Designing a nanobody against a Roseovarius phage tail assembly chaperone

The target is phage tail assembly chaperone protein E (or 41 or 14) from Roseovarius, possibly a single domain of it.

Target sequence: MFKIDQTPTFTHRVEIKVPANGGHELQDMQVTFRVLPDEEIEAFDMRTSRGEREFLAAAVVGFDDVEDEKGVALPYSHALRDRLIGLAYVRVAMINAYYAALMGKRVKN

Starting nanobody, numbered sequentially along the chain: QVQLQESGGGLVQAGGSLRLSCAASGNISSLILMGWYRQAPGKEREFVAAILWTGGTFYADSVKGRFTISRDNAKNTVYLQMNSLKPEDTAVYYCASVLRGYWGQGTQVTVSS

Co-folded model of the target and the binder:
Amino acid sequence: MFKIDQTPTFTHRVEIKVPANGGHELQDMQVTFRVLPDEEIEAFDMRTSRGEREFLAAAVVGFDDVEDEKGVALPYSHALRDRLIGLAYVRVAMINAYYAALMGKRVKN
Amino acid sequence: QVQLQESGGGLVQAGGSLRLSCAASGNISSLILMGWYRQAPGKEREFVAAILWTGGTFYADSVKGRFTISRDNAKNTVYLQMNSLKPEDTAVYYCASVLRGYWGQGTQVTVSS
Repeated sequence: MFKIDQTPTFTHRVEIKVPANGGHELQDMQVTFRVLPDEEIEAFDMRTSRGEREFLAAAVVGFDDVEDEKGVALPYSHALRDRLIGLAYVRVAMINAYYAALMGKRVKN
Repeated sequence: QVQLQESGGGLVQAGGSLRLSCAASGNISSLILMGWYRQAPGKEREFVAAILWTGGTFYADSVKGRFTISRDNAKNTVYLQMNSLKPEDTAVYYCASVLRGYWGQGTQVTVSS
């Protein structure tokens, strides 16, 4: 039995390339995404950073494994989410992870 | 919707290289995740590679390290560089709008011994 749109969420590891001297440092976090229907995605101008941020604000509903500089866990909040998606290197990593998960469903076709 | 036109297929000896091109047009949402599938005679169509507009790439294990997908955002064109080709790579290669399920007409790649 298919249940329409009751719980289309998933959690996926997001690998982030954090800018550092001479390159980048790899860090990761766990992000819980809501699967957006096509009509929501069509509403965002994904050619722009504003559209990408709007997409992620709609899609990201949770995350884990985020810490401050002293290693203290930072829980999910809308304010922290918005701060993170404002960072281009985090935003790109989240987008890549979202579509990597969707690709997993399509590649078996 | 979306229009997809493949080119660059042909006959090549094992160990050789080919570069496939896909000229794409359509709405932005259809061009978010573009890729390549292939189908050999008597087999199911299988995933080869995909690329996001952000540059994130995905590869089937059978082609990883040998094939490289790229895109030119200015031309809305997706490329598949195929190196170290094997007879097992012989197939019709289709450009695709992956999440939307649209396909081009395909281009034949034949790899001979």

All structures and changes in binding described here are computed predictions, not measurements.

Trial 1. If we change binder leucine 52 to asparagine and leucine 99 to tyrosine, would binding suffer?

Result: Yes, predicted binding suffers badly. In the starting design, Leu52 in CDR2 rests against target Asn96 and Tyr99, and Leu99 in CDR3 against target Tyr99, Leu102 and Arg106. The variant has no reliable pose, so we can only suspect that added polarity or bulk disturbs this largely hydrophobic fit.

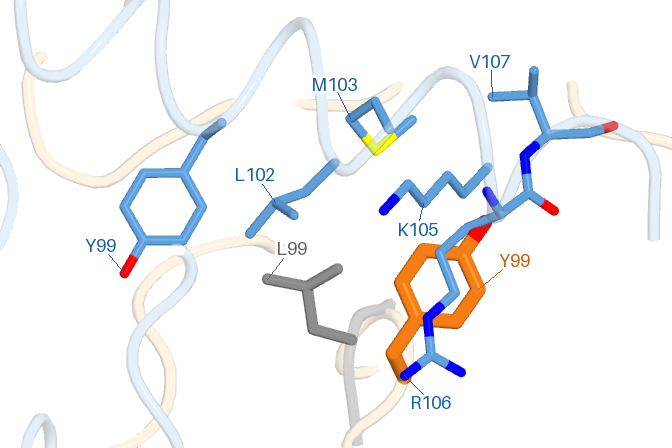
Leucine 99 to tyrosine, overlaid on the earlier pose near target Tyr99, Leu102 and Arg106, with the old side chain gray, the new one orange and target residues blue. Each close-up shows one of several predicted models, with close polar atoms joined by dashes; some don't hold up in repeat predictions, and the text doesn't count them.

Trial 2. Is the binder improved by changing isoleucine 28 to valine?

Result: It appears not; predicted binding is about the same. This CDR1 position goes from no consistent contact to grazing target Arg47. Binder Ser29 loses its hydrogen bond to target Glu42, and binder Leu99 its packing against target Arg106, at little apparent cost. The starting design remains the current lead.

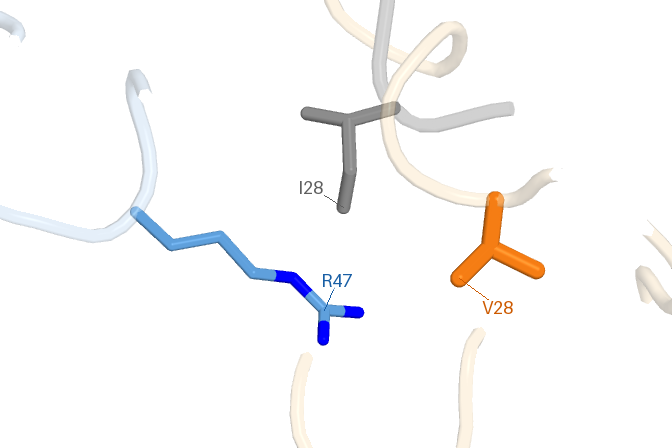
Isoleucine 28 to valine, with target Arg47.

Trial 3. If we change binder serine 29 to arginine and threonine 54 to arginine, should we expect an improvement?

Result: Yes, improvement is expected, and both substitutions enter the current lead. Ser29 hydrogen-bonds to target Glu42; Arg29 bonds to that residue's backbone and reaches target Asp45, although it also nears the positive Arg47. In CDR2, Thr54 contacts target Ile95 and Asn96, whereas Arg54 lies along target Arg47, Thr48 and Ser49 and forms a salt bridge with Glu52. Long, positive side chains plausibly suit these acidic surroundings, but their individual effects are not separated.

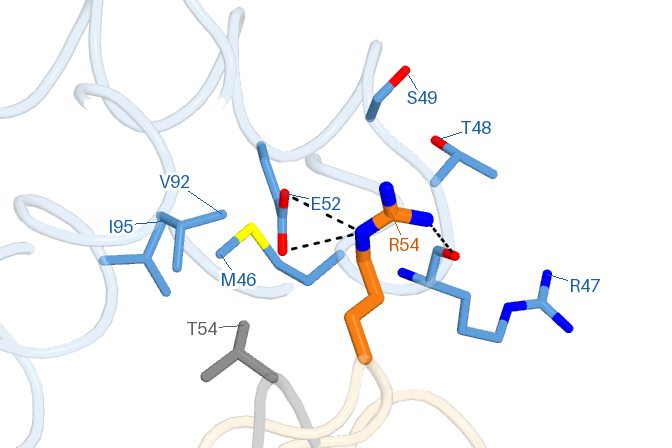
Threonine 54 to arginine, with target Arg47, Thr48, Ser49, Glu52 and Ile95.

Trial 4. How does changing binder arginine 54 to threonine and arginine 100 to phenylalanine affect the bound state?

Result: The modelled bound state is greatly destabilised. Thr54 returns to target Ile95 and Asn96, giving up the Glu52 salt bridge. In CDR3, Arg100 forms salt bridges with target Asp38 and Glu42; phenylalanine touches both but cannot balance their charge. Losing charge pairing is a likely cause.

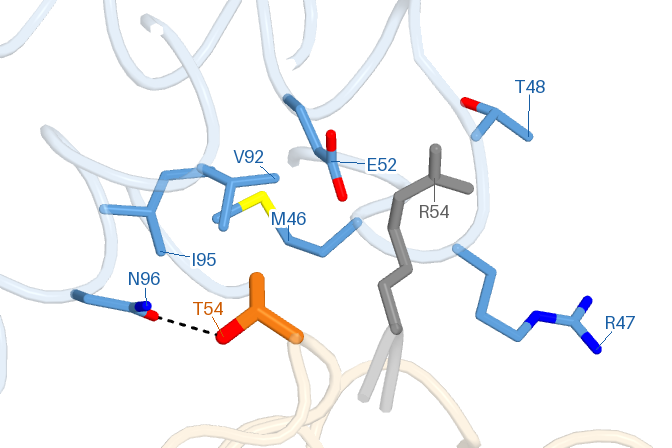
Arginine 54 to threonine, with target Arg47, Glu52, Ile95 and Asn96.

Trial 5. What is the binding outcome of changing binder glycine 56 to histidine and phenylalanine 58 to threonine?

Result: A large predicted reduction. In CDR2, Gly56 only grazes target Asn96, while His56 hydrogen-bonds to target Glu52 and meets Val92 and Ile95. However, the Phe58 ring covers target Asn96, Ala100 and Met103, and the smaller threonine keeps only Ala100. Binder Leu99 also leaves target Tyr99 and Leu102. These losses may outweigh the new contacts.

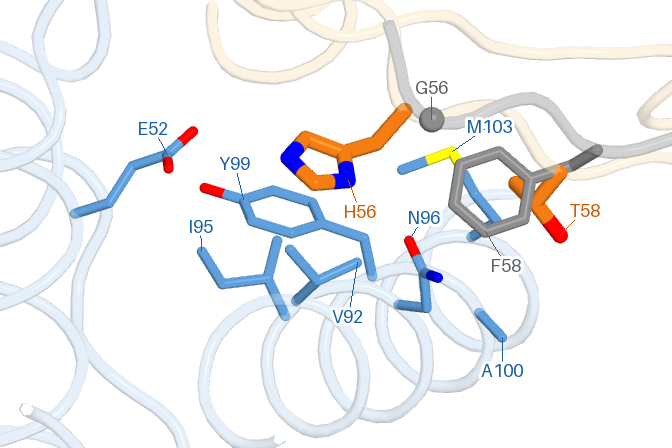
Glycine 56 to histidine and phenylalanine 58 to threonine, with target Glu52, Ile95, Asn96, Ala100 and Met103.

Trial 6. If we change binder asparagine 27 to serine and phenylalanine 58 to alanine, would binding suffer?

Result: Yes, the prediction is much worse, with no dependable pose. In the current lead, Asn27 in CDR1 merely brushes target Glu42. Removing the well-packed Phe58 ring is therefore the likelier cause, though it is not tested alone.

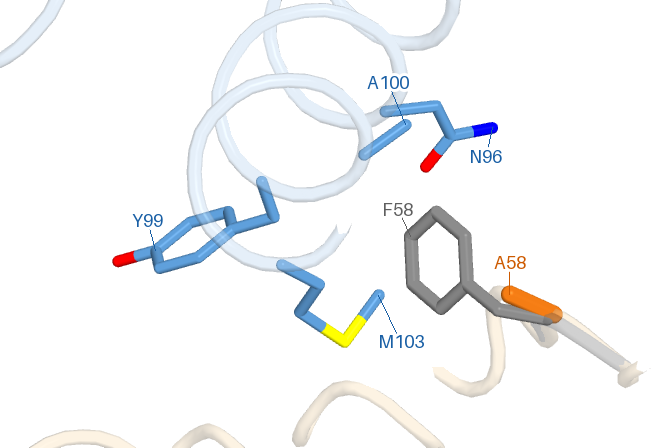
Phenylalanine 58 to alanine, overlaid on the earlier pose near target Asn96, Tyr99, Ala100 and Met103.

Trial 7. Is the binder improved by changing serine 30 to arginine?

Result: It appears so; predicted binding improves, and Arg30 joins the current lead. The short CDR1 serine hardly reaches target Glu42, while arginine lies against it and forms a salt bridge. As this is the only substitution, the added reach and complementary charge probably explain the gain.

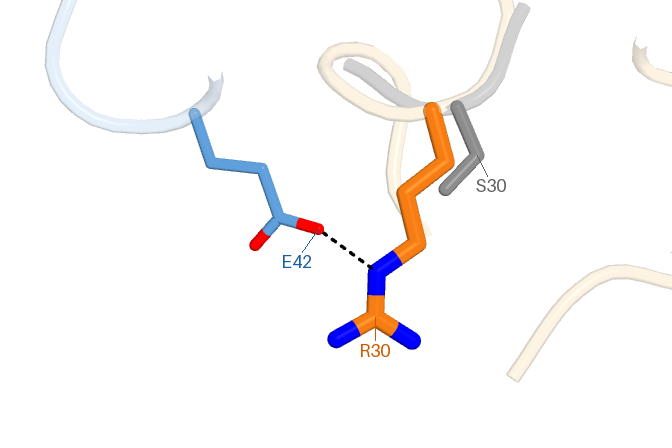
Serine 30 to arginine, with target Glu42.

Trial 8. If we change binder arginine 29 to asparagine and isoleucine 32 to serine, should we expect an improvement?

Result: No, expect a steep decline. In the current lead, Arg29 contacts target Glu42 and forms a salt bridge with Asp45, while Ile32 in CDR1 sits against target Met46. No trustworthy pose emerges, but small, neutral, polar replacements seem unlikely to supply either the charge or the hydrophobic contact.

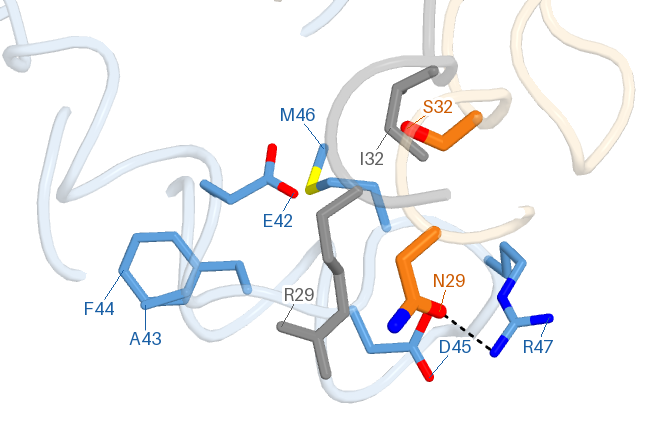
Arginine 29 to asparagine and isoleucine 32 to serine, with target Glu42, Asp45 and Met46.

Trial 9. How does changing binder isoleucine 28 to glycine and arginine 29 to lysine affect the bound state?

Result: It is predicted to be much less stable. Ile28 now leans on target Arg47, a contact glycine loses. Lys29 keeps the positive charge but leaves target Glu42 and Asp45, only skimming Arg47. Charge alone may be insufficient here, or glycine may loosen the loop.

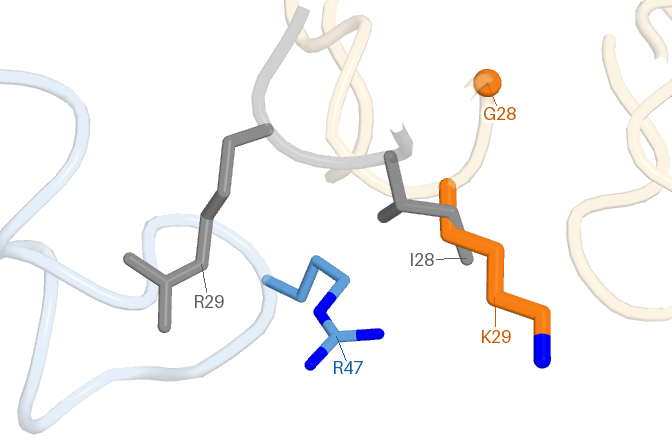
Isoleucine 28 to glycine and arginine 29 to lysine, with the old binder overlaid on the new pose near target Arg47.

Trial 10. What is the binding outcome of changing only binder arginine 54 to threonine?

Result: A predicted reduction. Position 54 again trades the target's Glu52 salt bridge and Arg47 backbone hydrogen bond for Ile95 and Asn96. The pose shifts: binder Trp53 gains a hold on target Met46, but binder Arg29 loses its hydrogen bond to target Glu42. With the rest of this sequence unchanged, arginine is favored, so it stays.

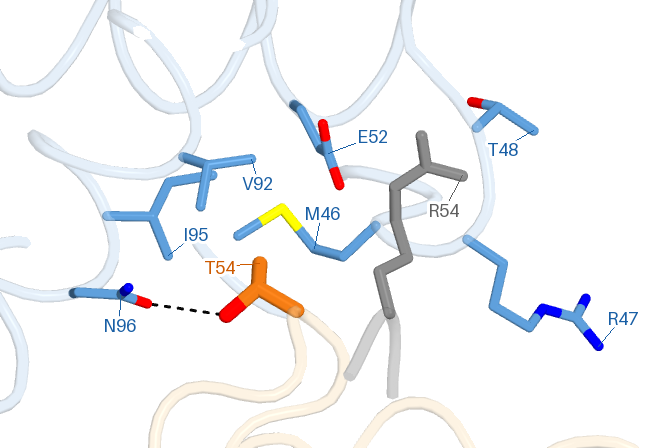
Arginine 54 to threonine, with target Met46, Arg47, Glu52, Ile95 and Asn96.

Trial 11. If we change binder leucine 33 to histidine and phenylalanine 58 to methionine, would binding suffer?

Result: Yes, modelled binding falls sharply. Leu33 in CDR1 and Phe58 both touch target Met103, and neither replacement does: His33 keeps only target Tyr99, and Met58 meets Tyr99 and Ala100. The pose moves, adding hydrogen bonds from the binder backbone to target Arg47. These apparently cannot make up for the lost hydrophobic cover on Met103.

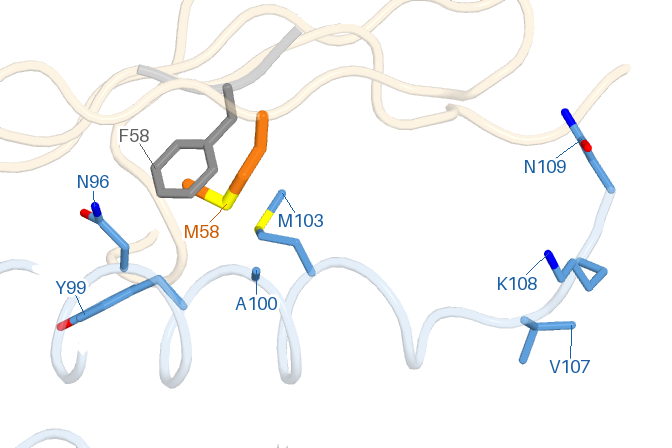
Phenylalanine 58 to methionine, with target Asn96, Tyr99, Ala100 and Met103.

Trial 12. Is the binder improved by changing glycine 56 to asparagine and valine 98 to lysine?

Result: It appears not; predicted binding worsens greatly. Asn56 turns a glancing contact with target Asn96 into a hydrogen bond. In CDR3, Lys98 touches target Met103 as valine does, but brings a positive charge near target Arg106. Repulsion may help explain why the pose shifts and binder Arg100 loses its salt bridge to target Asp38.

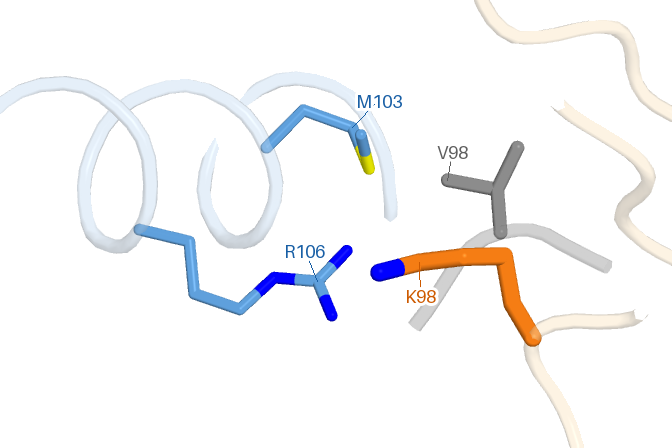
Valine 98 to lysine, with target Met103 and Arg106.

Trial 13. If we change binder isoleucine 32 to leucine and arginine 54 to threonine, should we expect an improvement?

Result: Yes, improvement is expected, and both substitutions pass into the current lead. Leu32 sits against target Met46, as isoleucine does. Thr54 gives up the target's Glu52 salt bridge and rests on Ile95, while neighbouring binder Trp53 packs against target Met46 and hydrogen-bonds to its backbone and to Glu52. Because Thr54 alone is unfavorable in trial 10, leucine makes the difference in this setting. Its branching may fit better around Met46, although the contacts do not establish why.

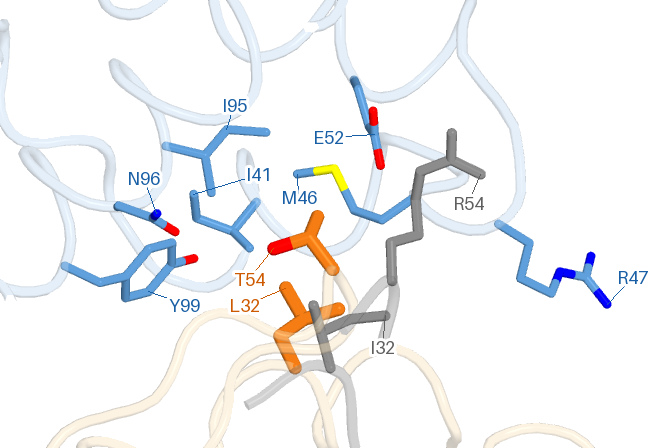
Isoleucine 32 to leucine and arginine 54 to threonine, with target Met46, Arg47, Glu52 and Ile95.

Trial 14. How does changing binder arginine 29 to glycine and leucine 99 to proline affect the bound state?

Result: The computed complex is strongly destabilised. Gly29 loses arginine's hydrogen bonds to the target backbone at Glu42 and Ala43. Pro99 lies by target Asp38 and Glu42, away from leucine's hydrophobic partners, Tyr99 and Leu102. The pose shifts and binder Arg30 loses its salt bridge, so damage in either loop could be responsible.

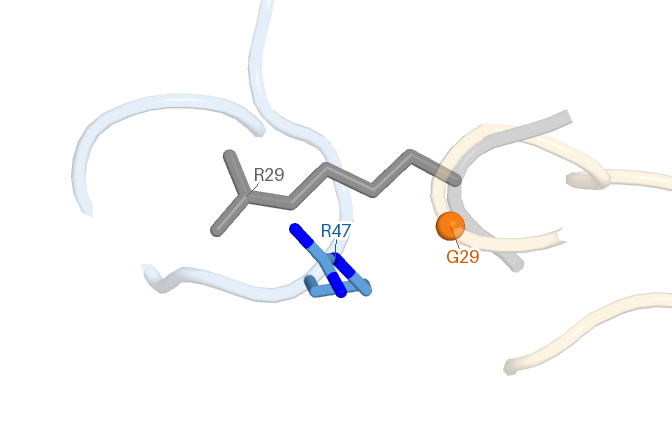
Arginine 29 to glycine, with the old binder overlaid on the new pose near target Arg47.

Trial 15. What is the binding outcome of changing binder leucine 32 to tyrosine and glycine 56 to serine?

Result: A large predicted drop. Tyr32 keeps target Met46, adds Ile41 and hydrogen-bonds to the backbone of Phe44 and Met46. Ser56 gains a hydrogen bond to target Asn96, while binder Ile28 leaves target Arg47. These mostly added contacts do not explain the decline.

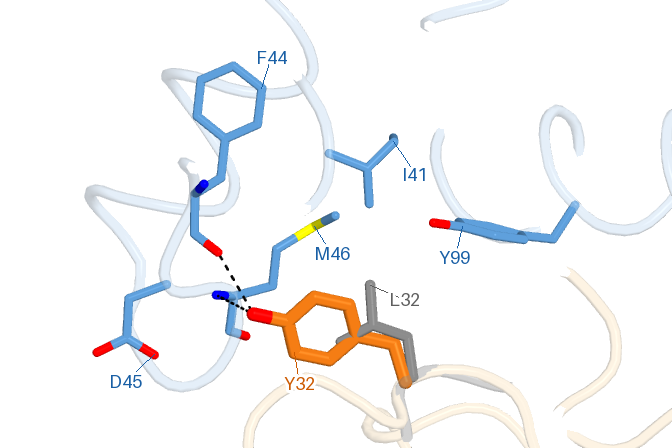
Leucine 32 to tyrosine, with target Ile41, Phe44 and Met46.

Trial 16. If we change binder leucine 52 to phenylalanine and phenylalanine 58 to methionine, would binding suffer?

Result: Yes, severely in the prediction, and no convincing pose is found. In the current lead, Leu52 meets target Asn96 and Tyr99, and Phe58 meets target Ala100 and Met103. Both replacements are hydrophobic, which suggests that shape also matters along this helix.

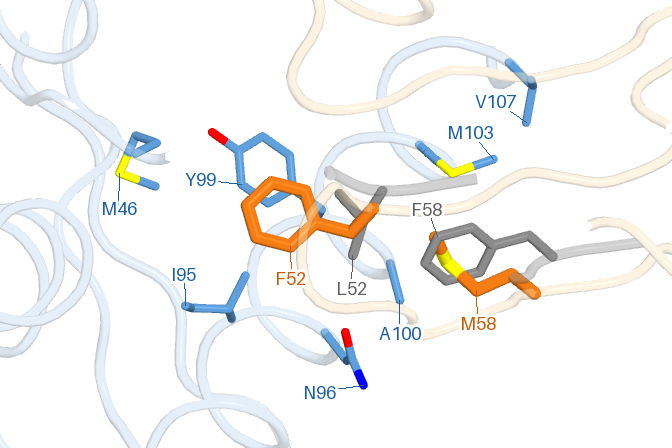
Leucine 52 to phenylalanine and phenylalanine 58 to methionine, with target Asn96, Tyr99, Ala100 and Met103.

Trial 17. Is the binder improved by changing arginine 29 to tyrosine and leucine 32 to phenylalanine?

Result: It appears not; modelled binding is far weaker. Tyr29 retains target Glu42 but loses Ala43 and Asp45, and Phe32 still meets target Met46. Binder Arg30 and Arg100 lose packing against target Glu42 and Asp38 respectively. The lost charge or the bulky rings may upset the fit on this acidic patch.

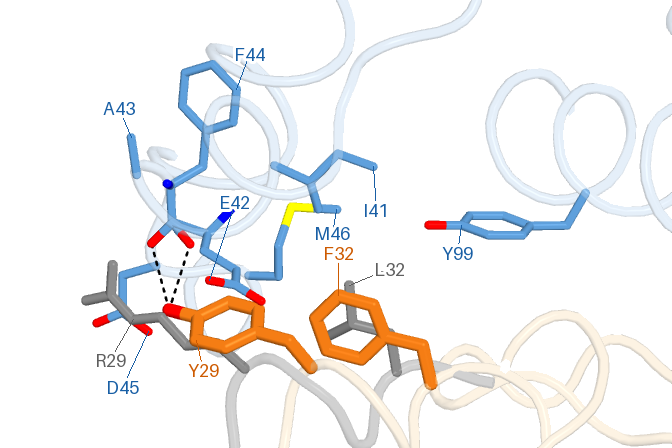
Arginine 29 to tyrosine and leucine 32 to phenylalanine, with target Glu42, Ala43, Asp45 and Met46.

Trial 18. If we change binder leucine 32 to valine and leucine 33 to phenylalanine, should we expect an improvement?

Result: No, expect a decline. Val32 still touches target Met46, and Phe33 keeps target Met103 while adding Tyr99. The contacts offer no clear explanation, though valine, branched like isoleucine, may lose leucine's advantage.

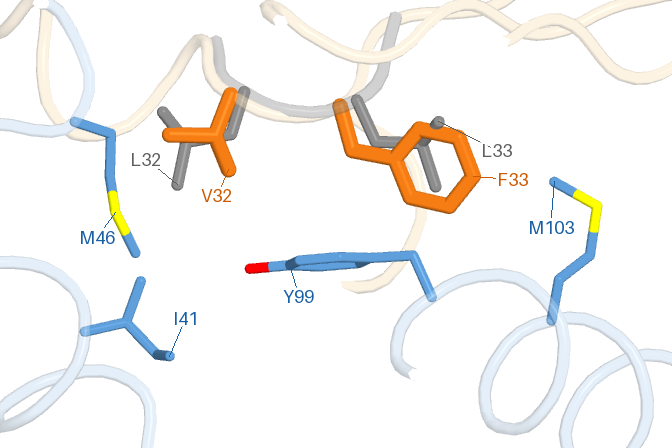
Leucine 32 to valine and leucine 33 to phenylalanine, with target Met46, Tyr99 and Met103.

The best design comes from trial 13. It differs from the start by serine 29 to arginine, serine 30 to arginine and isoleucine 32 to leucine. It is predicted to bind far better, with a confidently modelled interface.

Final sequence: QVQLQESGGGLVQAGGSLRLSCAASGNIRRLLLMGWYRQAPGKEREFVAAILWTGGTFYADSVKGRFTISRDNAKNTVYLQMNSLKPEDTAVYYCASVLRGYWGQGTQVTVSS

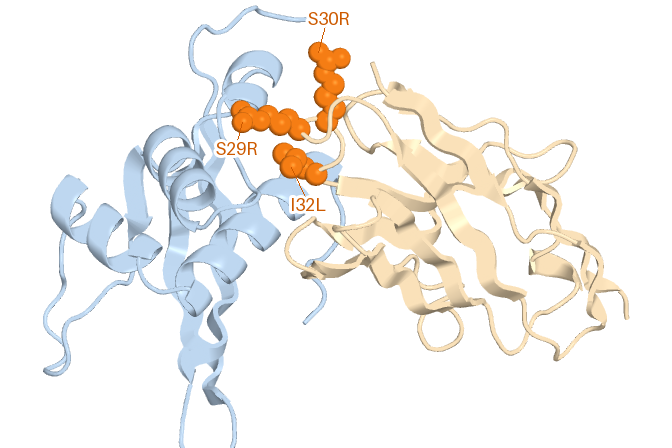
The final complex, with the target pale blue, the binder pale orange and side chains that differ from the start as orange spheres.

The predictions favor arginines at binder positions 29, 30 and 100, facing the target's acidic Asp38, Glu42 and Asp45. Around target Met46, they favor binder Leu32 alongside Trp53, which is never varied and combines packing with hydrogen bonds. Position 54 depends on context: arginine does better with Ile32, yet the best design pairs threonine with Leu32.

Along the target helix from Ile95 to Met103, the predictions favor keeping the binder's hydrophobic Leu33, Leu52, Phe58 and Leu99, with Phe47 and Ala50 also covering target Met103. They argue against replacing binder Phe58 or Gly56, putting aromatic rings at binder position 32, or placing positive charge near target Arg106. These cautions come from paired substitutions, so they are less certain. Throughout, matching charge and shape appears to matter more than simply adding contacts.